# Mutating a nanobody against a bacterial RidA family protein

The target was a bacterial RidA family protein: MAIEKQVVRYGPMEQFIPEGVRSGDLLTLSGQVSLDASGAVVGEDDIAAQVVQAYKNVKEVLSHFDATMDNIVDEMWLVTDISNVMASMGTVWPLRAEAYGVANPDVSQTLVQVGGLAMPGLMIEVKCIARV

The starting binder was a 116-residue nanobody: QVQLVESGGGLVQPGGRLRLSCAASGFIFRVWTMQWYRQSPGTERELVAAISGLFGLTDYGDSVKGRFTISRDNAKTTVYLEMNSLKPEDTATYYCSARRRGVDYWGRGTQVTVSS

This is the structural model for those sequences.
């Protein structure tokens, strides 16, 4: 018997990939990148702008499940240039905290460099798992 | 404003071939999934094919798998439907479609008639 899933689809890949999937109390989000509602990259060469936009998109997916950033238990930062991100931590880490609304969110975290993301100009993808 | 203009429909014999085109404008074409739907009189629109923007992933309705091919040309902002081995059951108005953030955009449609 297949498990029951509630899905939300509205992004550029919606026919193929949902933005979020809920099964019971588990909610997984597709990785979010710095794209605005039109599909344009926000903040080319600007990691701080991309972090802000990526979390804005995370919040949008959560809202479709009546969830908030408080529901996130795990996140992964997939970045194209880890040296640049490390050099920018004084700026981007407070922006992350602002997105969560607390200084030190209780969220497990992975930071890893990848060979590339889905579109030119993307510097970070934020992958989240939540409990609802 | 989003504009979708279909062309290439017509009358064709069973077993024949047609190629439909859809010229798109008013949005970032290369990012968004494009679709073909069809509708016969007295029926609901049904998905024929879909193609994603960045990776060219495709999906097909069961009744057209192996006979129809969807493709896109991002430089020309055009999506195509190559229709082979046409059957009378394929007779319908074919619509180009884009779905962006829960909003569907439709062309006016192009008629395909498969008849002896």

The site consisted of target loops, chiefly Tyr10 to Phe16, Ala37 to Ala40, and Ala118 with Met119. The nanobody met them with CDR1 (Ile28 to Thr33), CDR2 (Ala50 to Leu57) and CDR3 (Arg99 and Arg101), numbered sequentially rather than by an antibody scheme. Nothing was tested at the bench, so every structure and binding effect here is a prediction.

Each step mutated the working design, meaning the best binder so far. Mutated positions always belong to the binder.

Step 1. Carrying alanine 50 to methionine, isoleucine 51 to valine and phenylalanine 55 to leucine in CDR2, the binder was predicted to bind about as well as the starting design. Met50 reached target Phe16 as well as Gln15, while Leu55 kept Met13 but lost Ala118. Elsewhere, new hydrogen bonds formed to target Gln15 and Pro12, but binder Trp32 lost much of its contact. Gains and losses may have cancelled, and the starting design stayed.

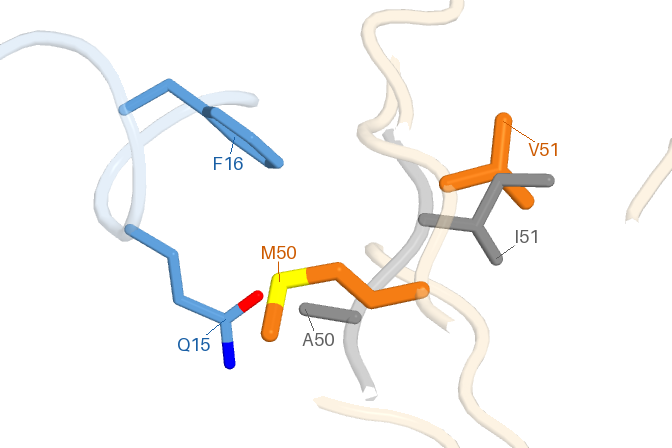
Alanine 50 to methionine and isoleucine 51 to valine near target Gln15 and Phe16, with old side chains gray, new ones orange and target residues blue. The close-ups each come from a single predicted structure, whose polar contacts are dashed; a bond that most other predictions lack is treated as absent in the text.

Step 2. When introduced into CDR3, arginine 100 to proline and arginine 101 to lysine improved predicted binding. Arg100 had only grazed the target, and Pro100 made no steady contact. Lys101 packed on target Ser38, giving up the arginine's contacts with Tyr10 and Ala37 and its salt bridge to Glu60. Those losses do not explain a gain, though proline may have stiffened the loop helpfully. This became the working design.

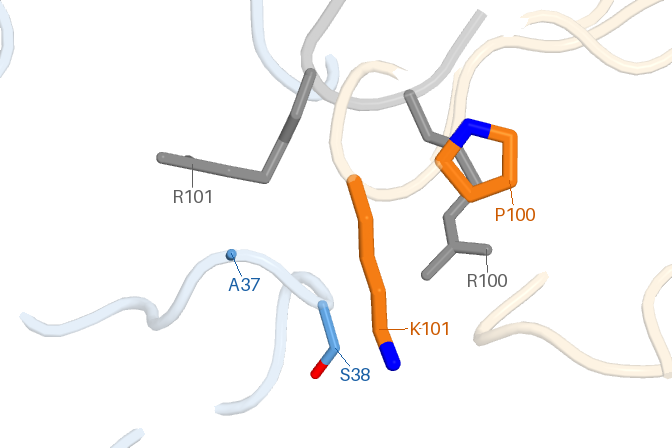
Arginine 101 to lysine and arginine 100 to proline near target Ala37 and Ser38, with the old binder laid onto the new pose.

Step 3. With isoleucine 28 to serine, phenylalanine 55 to leucine and arginine 99 to serine, predicted binding was far weaker, and the model could not place the binder reliably. Ile28 had lain against target Ser38, Gly39 and Ala40, and Arg99 had formed a salt bridge with Glu14. Serine is short and uncharged, so it probably replaced neither. The mutations were dropped.

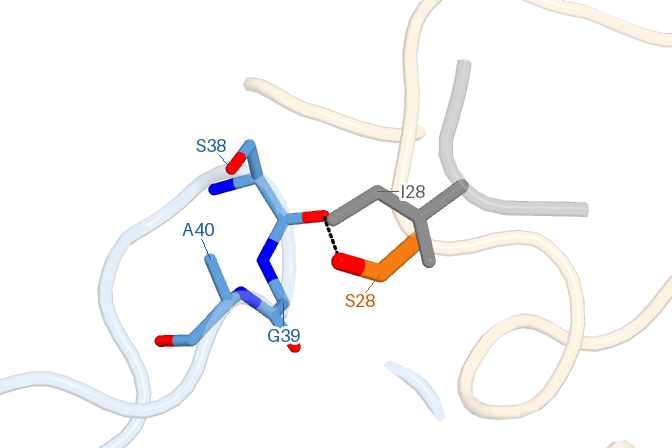
Isoleucine 28 to serine beside target Ser38, Gly39 and Ala40.

Step 4. Carrying just isoleucine 51 to valine and phenylalanine 55 to leucine, the binder formed a stronger predicted interaction than the working design. Val51 brushed target Phe16 as isoleucine had, and Leu55 held Met13 without reaching Ala118. No new contact accounted for the gain, but an aromatic ring was apparently unnecessary at 55. Both mutations were kept.

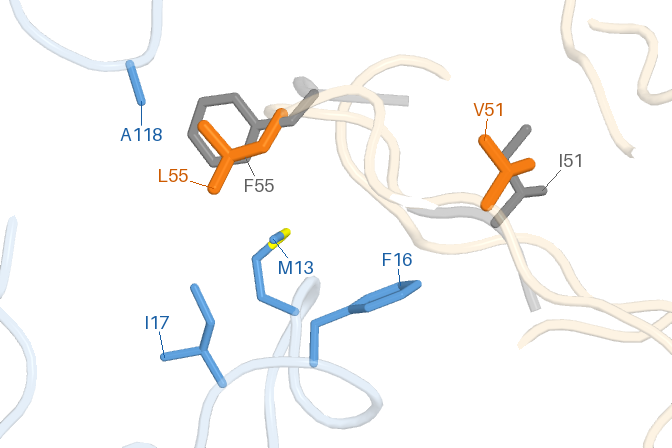
Phenylalanine 55 to leucine and isoleucine 51 to valine, with target Met13, Phe16, Ile17 and Ala118.

Step 5. Introducing isoleucine 28 to threonine, leucine 55 to valine and lysine 101 to arginine severely impaired predicted binding and left no dependable pose. Threonine put a hydroxyl where Ile28 had offered only hydrocarbon, and valine may have been too short to reach target Met13. Arg101 had been compatible with the starting pose, making it a less obvious suspect. None was kept.

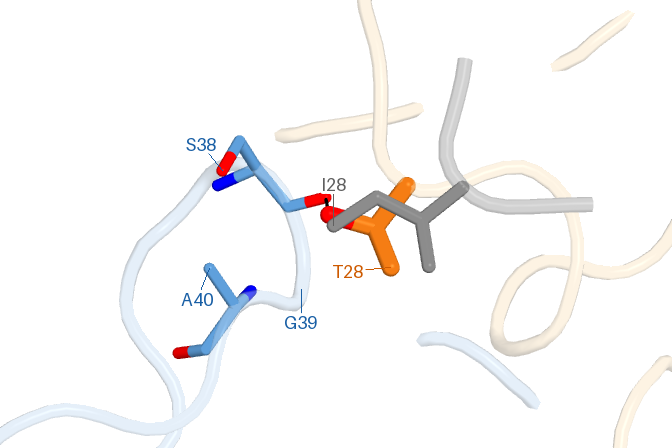
Isoleucine 28 to threonine beside target Ser38, Gly39 and Ala40.

Step 6. With alanine 50 to methionine, lysine 101 to glutamine and aspartate 104 to asparagine, the binder was predicted to hold the target more tightly. Ala50 had only skimmed target Gln15 and Phe16, whereas the long, flexible methionine packed against both. Gln101 added Ala37 to the Ser38 contact, and binder Thr33 gained a hydrogen bond to Gln15. Position 104 made no steady contact before or after. The credit could not be divided, and all three entered the working design.

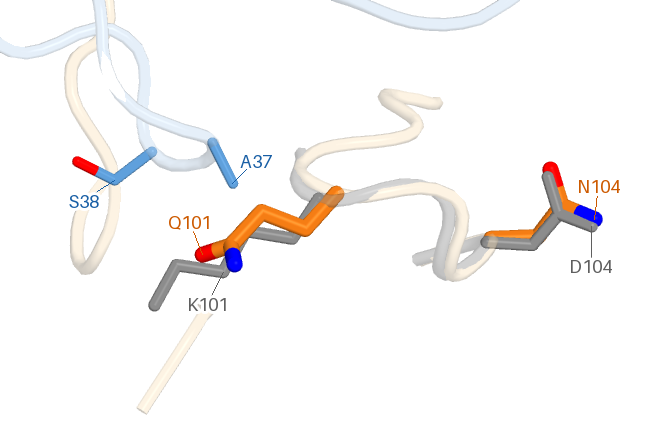
Lysine 101 to glutamine and aspartate 104 to asparagine, with target Ala37 and Ser38.

Step 7. Carrying leucine 54 to glutamate and leucine 55 to glutamate, the binder had a far weaker predicted interaction and no trustworthy pose. Both leucines had rested on target Met13, and Leu54 on Met119 too. Burying two negative charges against methionines would cost them their water without supplying a partner, a likely reason for the loss. The leucines stayed.

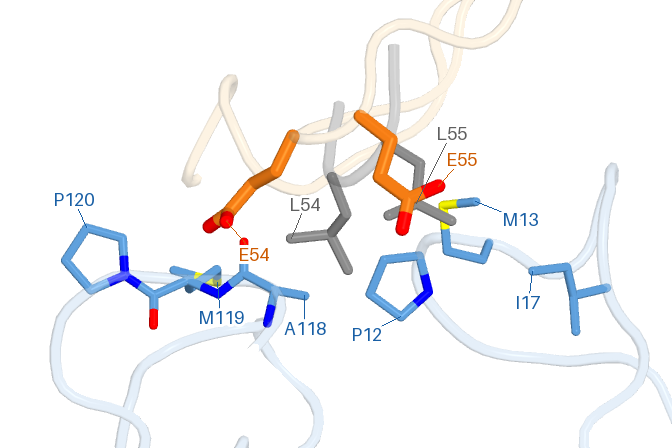
Leucine 54 to glutamate and leucine 55 to glutamate near target Met13 and Met119, with the variant laid onto the earlier pose.

Step 8. When introduced together, valine 51 to threonine and glutamine 101 to phenylalanine impaired predicted binding. Thr51 still grazed target Phe16. Phe101 kept Ser38 but lost Ala37, and binder Ile28 slipped off Ser38. The rigid ring may have fitted this loop less well than glutamine, although the threonine could also have contributed. The pair was set aside.

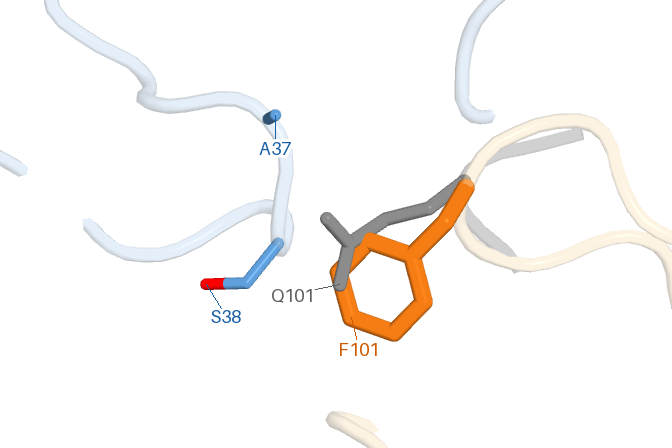
Glutamine 101 to phenylalanine beside target Ala37 and Ser38.

Step 9. With valine 31 to leucine and arginine 99 to lysine, the modelled binding was much looser. Lys99 preserved the salt bridge to target Glu14. Leu31, however, lost the valine's contact with Pro12, while binder Ile28 lost Gly39 and Trp32 stopped packing on Ser38. This suggested that a larger residue at 31 unsettled CDR1, though the lysine could not be cleared. Neither was kept.

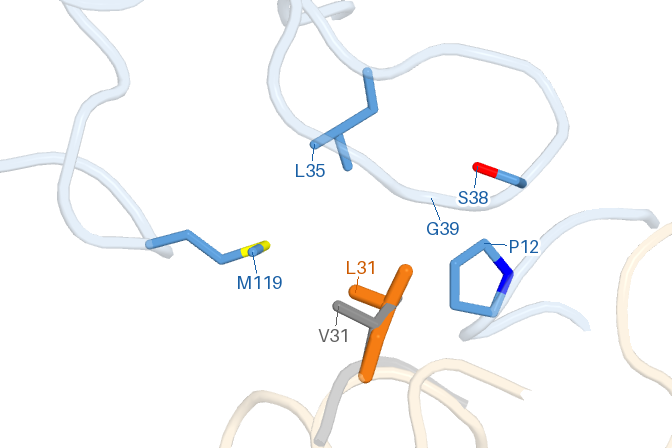
Valine 31 to leucine among target Pro12, Ser38, Gly39 and Met119.

Step 10. Carrying leucine 54 to phenylalanine and arginine 99 to tyrosine, the binder was predicted to interact far more weakly. Phe54 kept both target methionines and added Ala118. Tyr99 still lay against Glu14 but, being neutral, formed no salt bridge. Losing that charge pair plausibly outweighed any extra packing, and the working design stood.

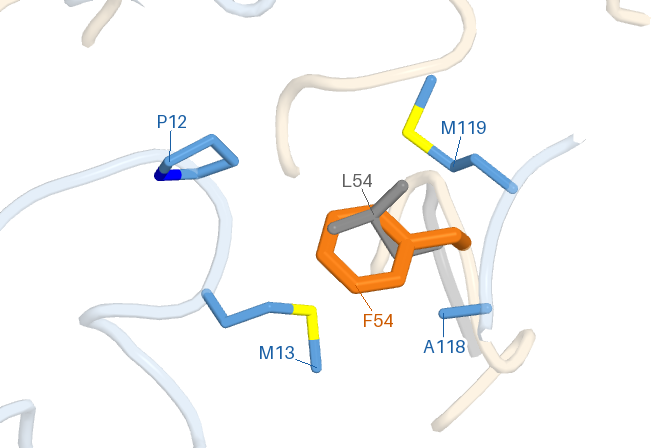
Leucine 54 to phenylalanine near target Met13, Ala118 and Met119.

Step 11. Introducing valine 31 to alanine, leucine 54 to threonine and arginine 99 to glutamine sharply reduced predicted binding, and no convincing pose emerged. The first two trimmed the nonpolar side chains that had covered target Pro12, Met13 and Met119, and the third removed the charge facing Glu14. Any of them could have been responsible, and all were discarded.

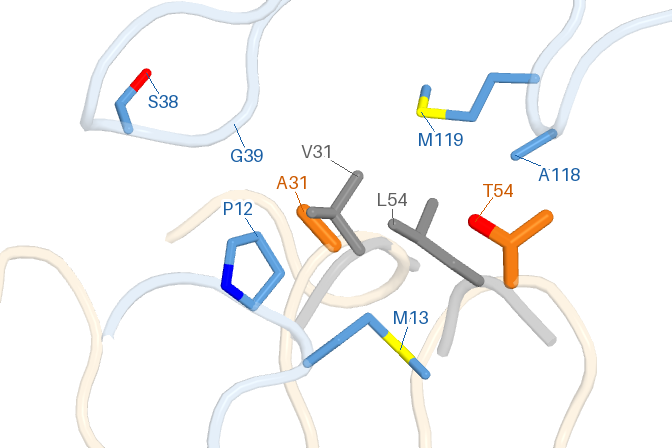
Valine 31 to alanine and leucine 54 to threonine near target Pro12, Met13, Gly39 and Met119, with the variant laid onto the earlier pose.

Step 12. With isoleucine 28 to leucine, valine 51 to tryptophan and leucine 54 to tryptophan, the expected grip was much looser. Leu28 lost target Ser38, Trp51 made no steady contact, and Trp54 traded Met13 for Ala118. Position 51 usually points into a nanobody's own core, so tryptophan there may have distorted CDR2. None was carried forward.

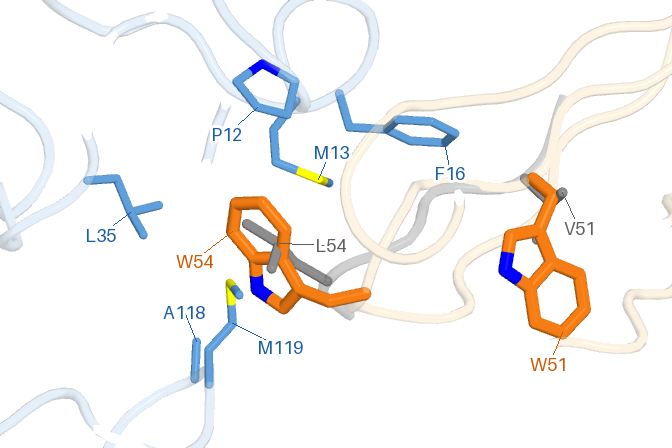
Leucine 54 to tryptophan and valine 51 to tryptophan, with target Met13, Phe16, Ala118 and Met119.

Step 13. Carrying arginine 30 to threonine and valine 51 to phenylalanine, the binder formed a far weaker predicted interaction. The old residues had made only glancing contacts, with target Met119 and Phe16 respectively. Both vanished, as did binder Ile28's contact with Ser38. Such small losses hardly explained the drop, though a ring at 51 may again have crowded the fold. The pair was dropped.

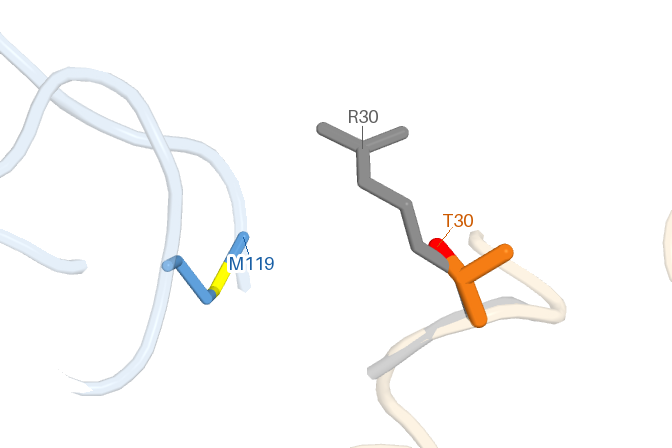
Arginine 30 to threonine near target Met119.

Step 14. When introduced into this binder, isoleucine 28 to histidine, valine 31 to asparagine and valine 51 to isoleucine greatly impaired predicted binding. His28 kept only target Ser38, losing Gly39 and Ala40. Asn31 hydrogen-bonded to the Gly39 backbone but left Pro12, while Ile51 grazed Phe16 as before. One new hydrogen bond apparently could not repay the lost nonpolar packing, and the working design remained.

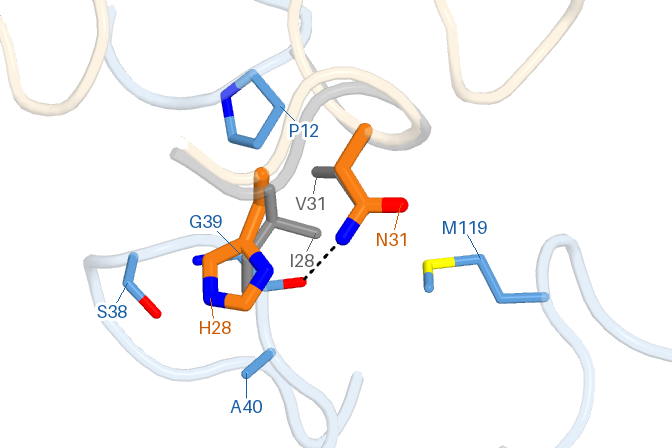
Valine 31 to asparagine and isoleucine 28 to histidine, with target Pro12, Ser38, Gly39, Ala40 and Met119.

Step 15. With methionine 50 to valine and glutamine 101 to tyrosine, the binder was predicted to bind far more loosely. Val50 still touched target Gln15 and Phe16, but binder Thr33 lost the hydrogen bond to Gln15 that had appeared in step 6. Tyr101 lost Ala37, just as phenylalanine had. Either change may have mattered, and neither was kept.

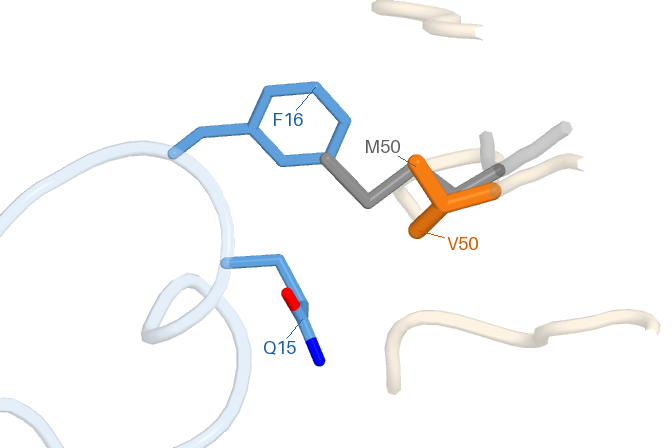
Methionine 50 to valine beside target Gln15 and Phe16.

The best design overall came from step 6, with a confidently modelled interface and far better predicted binding than the start. It carried Met50, Val51, Leu55, Pro100, Gln101 and Asn104.

Its sequence was: QVQLVESGGGLVQPGGRLRLSCAASGFIFRVWTMQWYRQSPGTERELVAMVSGLLGLTDYGDSVKGRFTISRDNAKTTVYLEMNSLKPEDTATYYCSARPQGVNYWGRGTQVTVSS

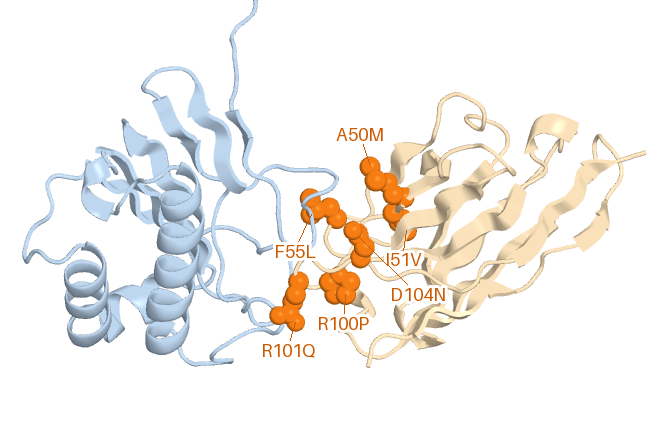
The final complex, with the target pale blue, the binder pale orange and side chains that differ from the start as orange spheres.

What does this target want? Every step combined mutations, so single-position preferences are inferences. In CDR1, the predictions favor compact, branched hydrophobic residues: Ile28 against target Ser38 to Ala40, and Val31 between Pro12, Gly39 and Met119. Binder Trp32 and Thr33, never mutated, supplied hydrogen bonds to the Ser38 and Pro12 backbones.

In CDR2, they favor methionine at 50 against target Gln15 and Phe16, and leucines at 54 and 55 over the Met13 and Met119 patch, with the unchanged Ser52 and Leu57 also covering Phe16. In CDR3, they favor arginine at 99 for target Glu14 and glutamine at 101 beside Ala37 and Ser38, in a loop carrying Pro100.

The predictions argue against polar replacements at 28 and 31, charges at 54 and 55, a neutral residue at 99, and aromatic rings at 51, 54 or 101.